# Fitting a Minibinder to an Acetyltransferase Domain

A surface that mixes acidic side chains, hydrophobic patches and exposed strand backbone poses a chemical problem: a partner must cover the nonpolar groups without leaving buried polar groups unpaired. Here the surface belongs to an acetyltransferase domain protein from Eubacteriales, and the partner is a 69-residue minibinder. All structures and changes in binding described here are computed, not measured.

Target sequence: MSNIIIREYKTQDWPRIEEIHDCARKIELQFAGLEDAFIPFAQAAIDEGLFDYTVVVGQLNDSVVGFVAYSEDEIAWIYVDPSVMRQGIGKSLVKHAIENTTCRPLMLEVLVGNEPALRLYEAMGFETLEILSGSMPGNESFKVSVHSMQLKTA

Starting binder: MTPREAMEDFIRRVRAIARPERIRAAYVREEDGEPVAVVEYDSSLGFILAIEARLSSEEYAERAAEVFR

Structure prediction before any mutation:
């Protein structure tokens, strides 16, 4: 296992987490056939209120390679640089959020079709509470399906 | 209780538990002559997501409301 250090987000991390998000989010959307739903990080961070959450980054050998955004009851954002996937970065970020929150259930959402993420969360004790239907804002014919997942105990 | 009243009751139960700011909209719509309770929210994934209930129970309403905490 690589030496992964998790620390608070700093403003200097912005360009790097922007790069990570834009690469990883496109792949996430591709798993679900939703490539056309992509919104760049700068706009998405405003639209979804990224900094309303606690934001931490994961470092591998002094390089930022992922981040997670969470509150006491929600993991809202998690992205890992695709070039370092399968090195436990995502697990470490999720573990950090679990260890640093006290509200249960702890909630997260996973696109139907994103099997790697679904399996990661299941391995960490999350279970699907409900599968939700939805649409893209401004395009109600654009259909999505999402696992709403919960962790009832740590 | 009529099927429509049951769907309205589902929404009422969800609202009793949910944070009001998490609910984008809640309404009953018709689907092939049957009522469907819809409770929508703006997801952190950037989509408008909804619970669509066709049956009501206290247990289901409580489970659904967890999405809106």
């Amino acid at each position: 296992m690589s030496n992964i250090i998790i620390r608070e987000y700093k403003t200097q991390d912005w360009p790097r987490i922007e790069e990570i998000h834009d690469c990883a989010r496109k792949i996430e959307l591709q798993f679900a056939g939703l490539e056309d739903a992509f919104i760049p990080f700068a706009q998405a961070a405003i639209d979804e209120g990224l900094f309303d959450y606690t934001v931490v980054v994961g470092q591998l050998n002094d390089s930022v390679v992922g981040f997670v955004a969470y509150s006491e009851d929600e993991i809202a954002w998690i992205y890992v640089d695709p070039s370092v996937m399968r090195q436990g970065i995502g697990k470490s970020l999720v573990k950090h959020a679990i260890e640093n929150t006290t509200c249960r259930p702890l909630m997260l959402e996973v696109l139907v079709g994103n099997e790697p993420a679904l399996r990661l969360y299941e391995a960490m004790g999350f279970e699907t509470l409900e599968i939700l239907s939805g649409s893209m804002p401004g395009n109600e014919s654009f259909k999505v399906s999402v696992h709403s997942m919960q962790l009832k105990t740590a | 209780m009529t099927p429509r009243e049951a769907m309205e009751d589902f929404i009422r139960r969800v609202r009793a538990i949910a944070r009001p700011e998490r609910i984008r909209a809640a309404y009953v719509r018709e689907e092939d002559g049957e009522p469907v309770a819809v409770v929508e929210y703006d997801s952190s994934l950037g989509f408008i997501l909804a619970i669509e209930a066709r049956l009501s129970s206290e247990e289901y309403a409580e489970r659904a409301a967890e999405v809106f905490r």

Each round makes one swap in the reference, the best design so far. Residues belong to the binder unless marked as the target's.

## 1. Phe47 to Arg

Phe47, on strand 3, lies against target Ala37, Leu111, Ser135, Met136 and Val144. Binding is evaluated for Phe47 to Arg, which is predicted to hurt it severely. The variant cannot be placed reliably, so its contacts are unknown. A charged group probably cannot replace an aromatic ring in such nonpolar surroundings. The swap is discarded.

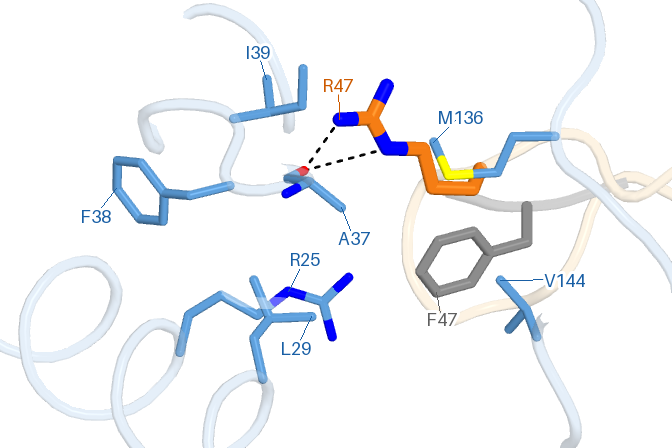
Phe47 to Arg, with the old side chain gray, the new one orange, and target residues including Ala37, Met136 and Val144 blue. These views use one predicted model apiece and draw its polar contacts as dashes; the text goes by what most predictions agree on, which may be fewer bonds.

## 2. Tyr60 to Ala

Tyr60, on helix 2, hydrogen-bonds to target Glu130. If edited by Tyr60 to Ala, the binder is expected to bind about as strongly. Alanine makes no lasting target contact, which suggests that the hydrogen bond contributes little. The reference stands.

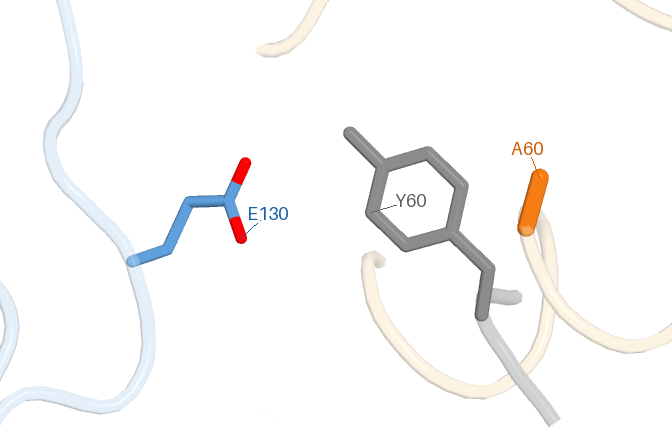
Tyr60 to Ala, beside target Glu130.

## 3. Ser43 to Phe

Ser43, on strand 2, hydrogen-bonds to target Glu109. The short prediction for Ser43 to Phe: likely no change. The ring reaches target Asp47, Glu48 and Pro137, while Tyr41 and Ser44 lose packing and Ser44 gains a bond to target Glu109. Gains and losses may cancel, and serine stays.

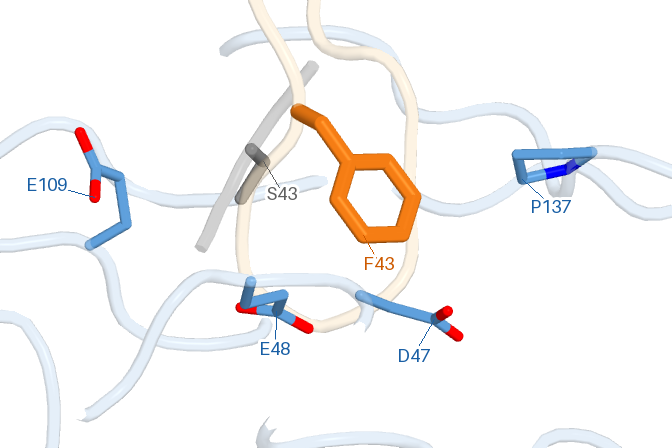
Ser43 to Phe, with target Asp47, Glu48, Glu109 and Pro137.

## 4. Ala37 to Pro

The binder's Ala37, on strand 2, has no persistent target contact. Introducing Ala37 to Pro increases predicted affinity, and the variant becomes the reference.

Proline does not engage the target either, but the binder shifts. Arg19 gains a salt bridge to target Glu74 and Arg22 a hydrogen bond to target Tyr53, while Ile48 loses its backbone bond to target Ser135. Proline restricts the backbone and may favor this new seating.

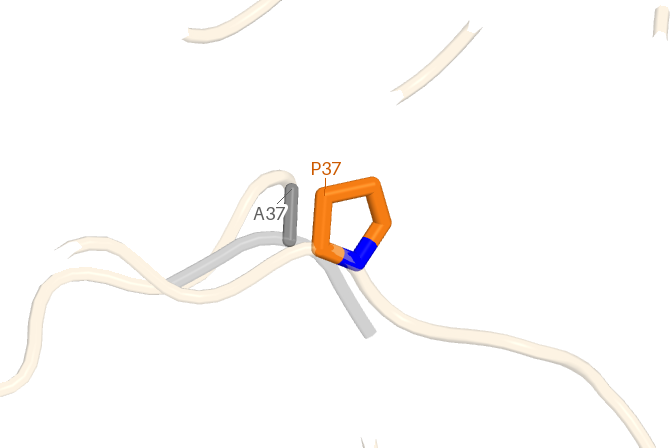
Ala37 to Pro, with the old binder laid onto the new pose and no target residue close enough to draw.

## 5. Arg19 to Lys

Arg19, in a loop, forms salt bridges with target Asp73 and Glu74 and rests against the latter. Introduced here, Arg19 to Lys is a neutral change for modelled binding. Lysine keeps the bridges without the packing, so either cation seems to serve. Arginine stays.

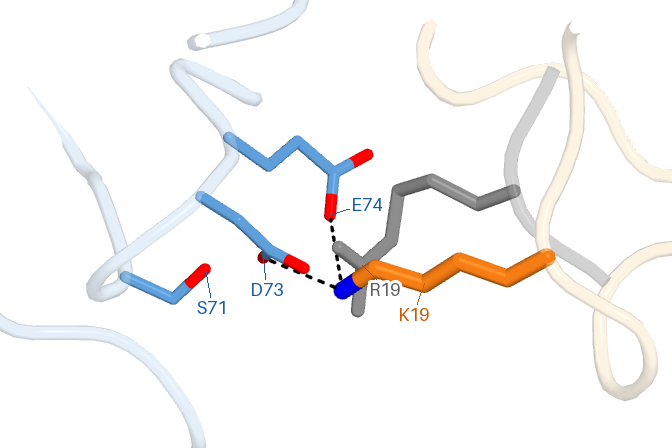
Arg19 to Lys, near target Ser71, Asp73 and Glu74.

## 6. Glu34 to Arg

Glu34, on strand 2, has no regular partner on the target. The Glu34 to Arg change is predicted to be neutral for binding. Arginine finds no partner either, consistent with a position outside the interface. The reference is unchanged.

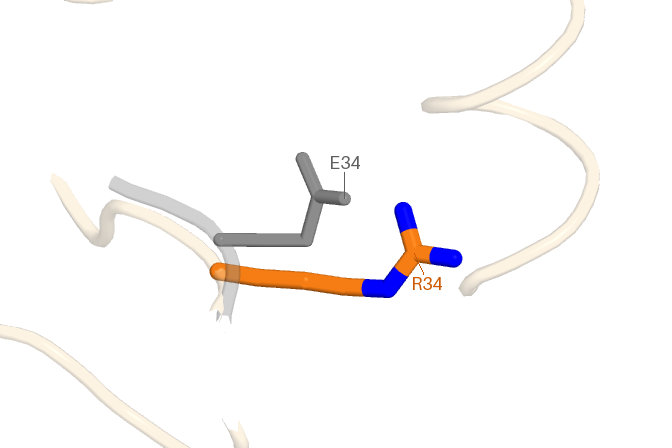
Glu34 to Arg, with no target residue near enough to show.

## 7. Ala18 to Tyr

Ala18, in a loop, only grazes target Met107, Leu132 and Ser148. Binding is computed for Ala18 to Tyr, which neither helps nor hurts appreciably. Tyrosine settles on no target residue. Ile48 gains a backbone bond to target Ser135 as Ala50 loses its own, possibly an even exchange. Alanine stays.

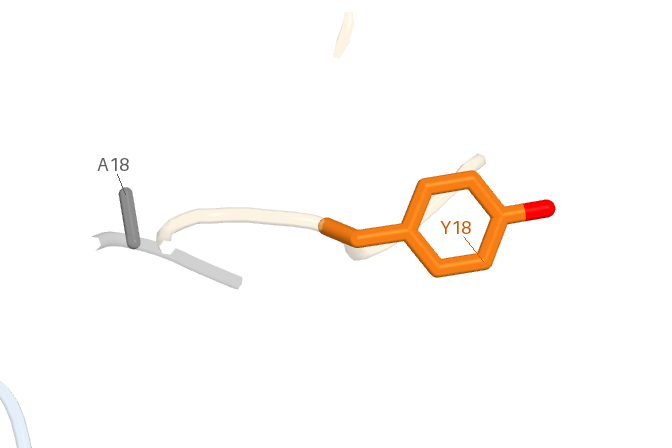
Ala18 to Tyr, with the old binder overlaid on the new pose and no target residue in drawing range.

## 8. Ser44 to Asn

Ser44, in a loop, sits against target Ala76 and hydrogen-bonds to target Glu109 through both backbone and side chain. Edited by Ser44 to Asn, the binder is expected to bind less strongly.

Asparagine keeps the backbone bond, but its side chain bonds to target Glu74 instead, and contact with target Ala76 disappears. The shorter serine probably fits better, and it is retained.

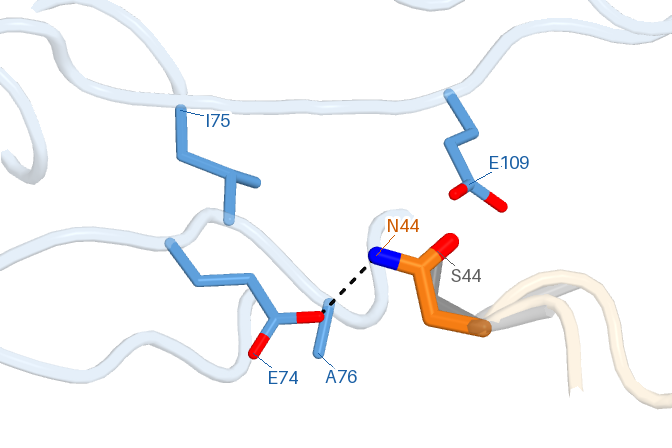
Ser44 to Asn, with target Glu74, Ile75, Ala76 and Glu109.

## 9. Ser44 to Tyr

The same serine, touching target Ala76 and Glu109, now gives way to an aromatic residue. Ser44 to Tyr is a predicted setback for binding.

Tyrosine spreads over target Glu74, Met107, Leu108 and Glu109. Like asparagine, however, it gives up target Ala76 and the side-chain bond to target Glu109. Broader contact apparently cannot replace a small, well-placed hydroxyl. Serine stays.

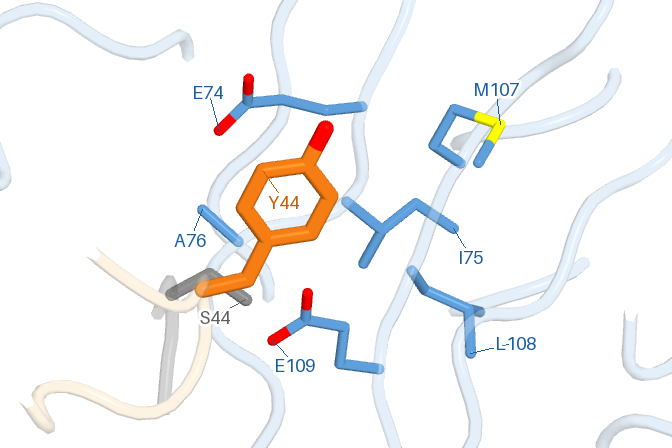
Ser44 to Tyr, with target residues including Glu74, Ala76, Met107 and Glu109.

## 10. Ile11 to Arg

Ile11, on helix 1, makes no sustained target contact. The Ile11 to Arg change helps predicted binding and joins Pro37 in the reference.

Arg11 also stays clear of the target. Elsewhere, Arg13 gains a salt bridge to target Glu130, and Phe47 and Ile48 recover their contacts with target Ser135, although Tyr41 and Ser43 lose some contact with target Glu109. The benefit seems indirect, perhaps arising from altered seating or added positive charge.

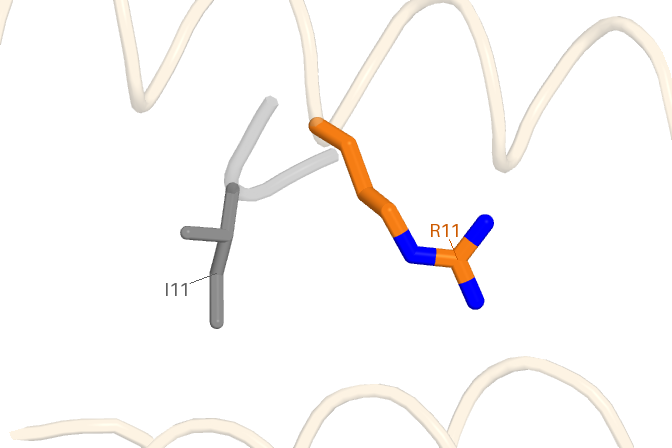
Ile11 to Arg, with the old binder superposed on the new pose and no target residue close enough to draw.

## 11. Arg19 to Lys

In the updated reference, Arg19 still pairs with target Asp73 and Glu74. The short prediction for Arg19 to Lys: likely no change. Lysine again preserves the salt bridges, supporting the inference that the shape of this cation matters little. Arginine stays.

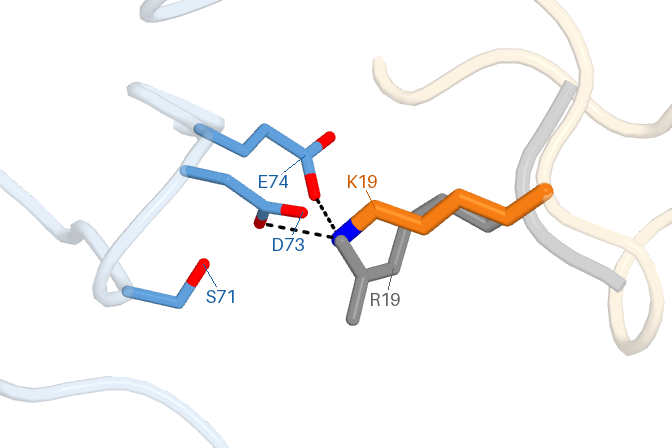
Arg19 to Lys, beside target Ser71, Asp73 and Glu74.

## 12. Arg54 to Lys

Arg54, in a loop, forms a salt bridge with target Glu130. Introducing Arg54 to Lys leaves computed affinity essentially unchanged. Lysine does not maintain the bridge, so this ion pair appears dispensable. The reference stands.

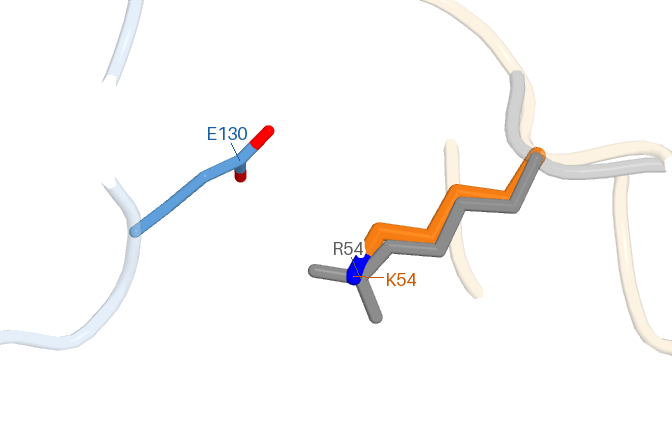
Arg54 to Lys, with target Glu130.

## 13. Glu30 to Arg

Glu30, on strand 1, has no stable contact with the target. Introduced into this binder, Glu30 to Arg is a large improvement for predicted binding and is carried forward.

Arg30 gains no target partner, and the only new contact, Arg13 leaning against target Glu130, does not explain so large an effect. Reversing the charge may improve long-range attraction to the acidic site. If so, location matters, since the same reversal at position 34 is neutral.

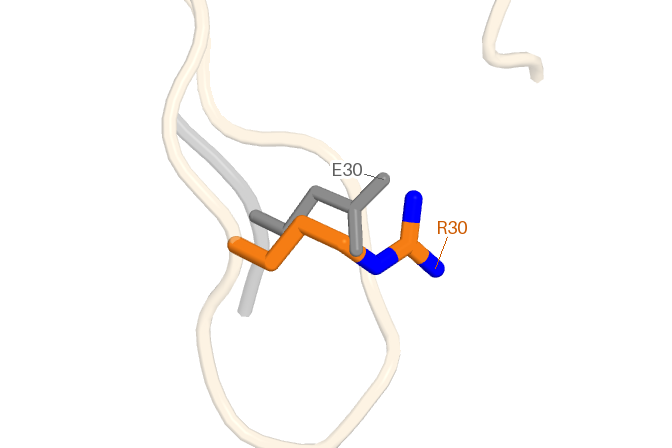
Glu30 to Arg, with no target residue near enough to show.

## 14. Tyr41 to Lys

Tyr41, on strand 2, hydrogen-bonds to target Glu109 and lies against target Leu132. The Tyr41 to Lys change hurts modelled binding. Lysine forms a salt bridge with that glutamate but loses the leucine contact. Tyrosine probably suits this mixed patch by offering both a hydroxyl and a nonpolar ring, and it is kept.

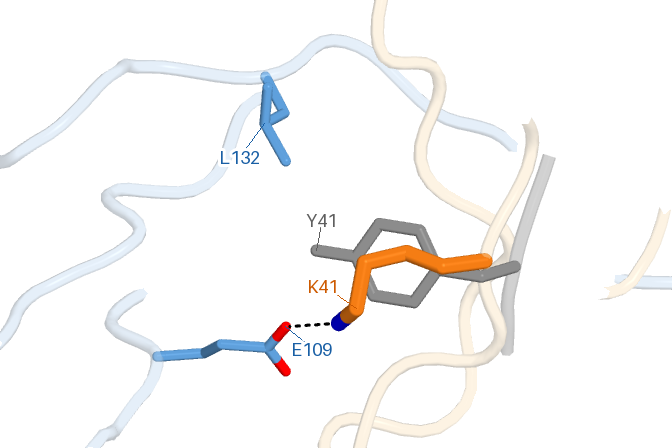
Tyr41 to Lys, with target Glu109 and Leu132.

## 15. Leu49 to Tyr

Leu49, on strand 3, nestles against target Leu132 and Val146. Binding is evaluated for Leu49 to Tyr, which is predicted to hurt it greatly.

Tyrosine additionally touches target Ser133, Gly134, Val144 and Ser145, but Ser44 loses its hydrogen bonds to target Glu109. The larger side chain may act as a wedge that disturbs the neighboring loop. Leucine stays.

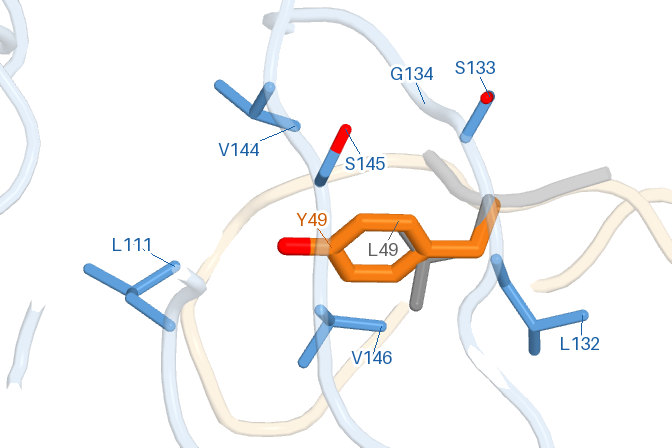
Leu49 to Tyr, among target residues including Leu111, Leu132, Val144 and Val146.

## 16. Ile17 to Asn

Ile17, on helix 1, touches target Glu130. If edited by Ile17 to Asn, the binder is expected to bind about as strongly. Asparagine hydrogen-bonds to target Glu130 and Ser148 and meets target Leu132, while Arg13 and Arg19 lose packing. The new bonds may merely repay those losses and the cost of shedding water. The swap is not kept.

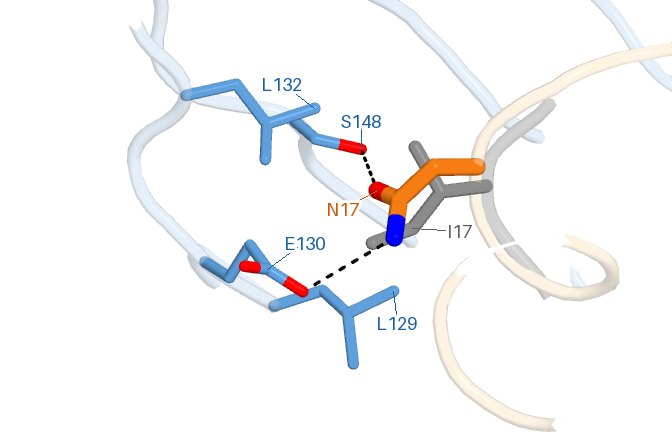
Ile17 to Asn, with target Leu129, Glu130, Leu132 and Ser148.

## 17. Ile48 to Leu

Ile48, on strand 3, pairs backbone to backbone with target Ser135 and touches target Pro137. The short prediction for Ile48 to Leu: likely no change. Leucine keeps the backbone bond and loses the proline contact, which therefore seems minor. The reference stands.

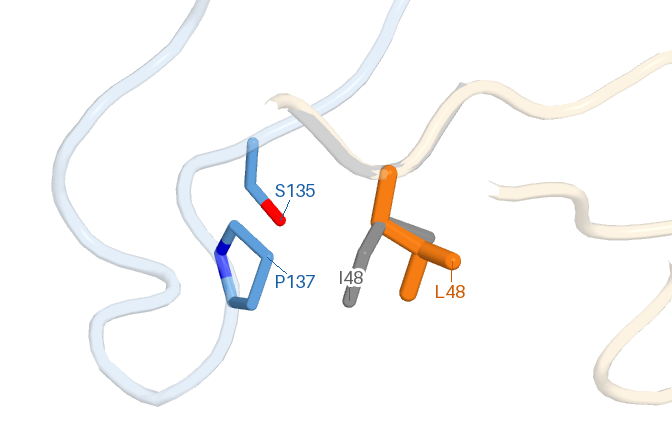
Ile48 to Leu, with target Ser135 and Pro137.

## What this target wants from a binder

The best design combines Ile11 to Arg, Glu30 to Arg and Ala37 to Pro, and is predicted to bind far better than the starting binder.

Final binder: MTPREAMEDFRRRVRAIARPERIRAAYVRREDGEPVPVVEYDSSLGFILAIEARLSSEEYAERAAEVFR

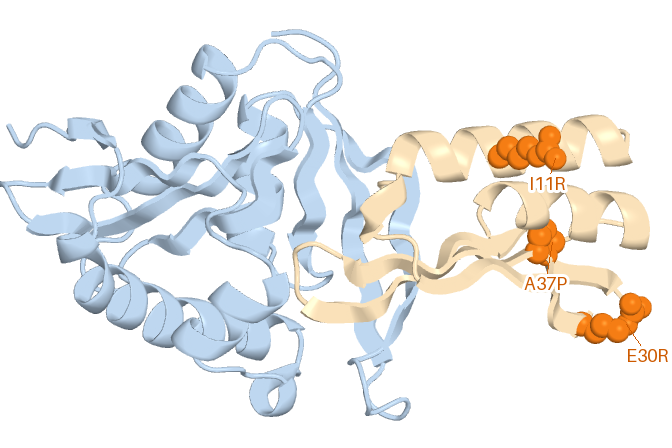
The whole final complex, with the target pale blue, the binder pale orange, and side chains that differ from the start as orange spheres.

The predictions favor a hydrophobic center on strand 3, with an aromatic ring at position 47 and a compact aliphatic side chain at 49. Alongside, the backbones of residues 48 and 50 pair with target Ser135 and Ser133, and Leu45 covers target Leu111 and Val146. Near target Glu109, the favored residues are a tyrosine at 41 and a small serine at 44.

Around this center, the modelled interface meets acids with cations: arginine or lysine at 19 for target Asp73 and Glu74, Arg22 for target Glu74, and Arg13 for target Glu130. The predicted gains all come from positions without lasting target contact, namely proline at 37 and arginine at 11 and 30.

The predictions argue against arginine at 47, tyrosine's extra bulk at 49, larger side chains at 44, and trading the ring at 41 for a charge. They favor preserving the fit at the center and adjusting the scaffold around it.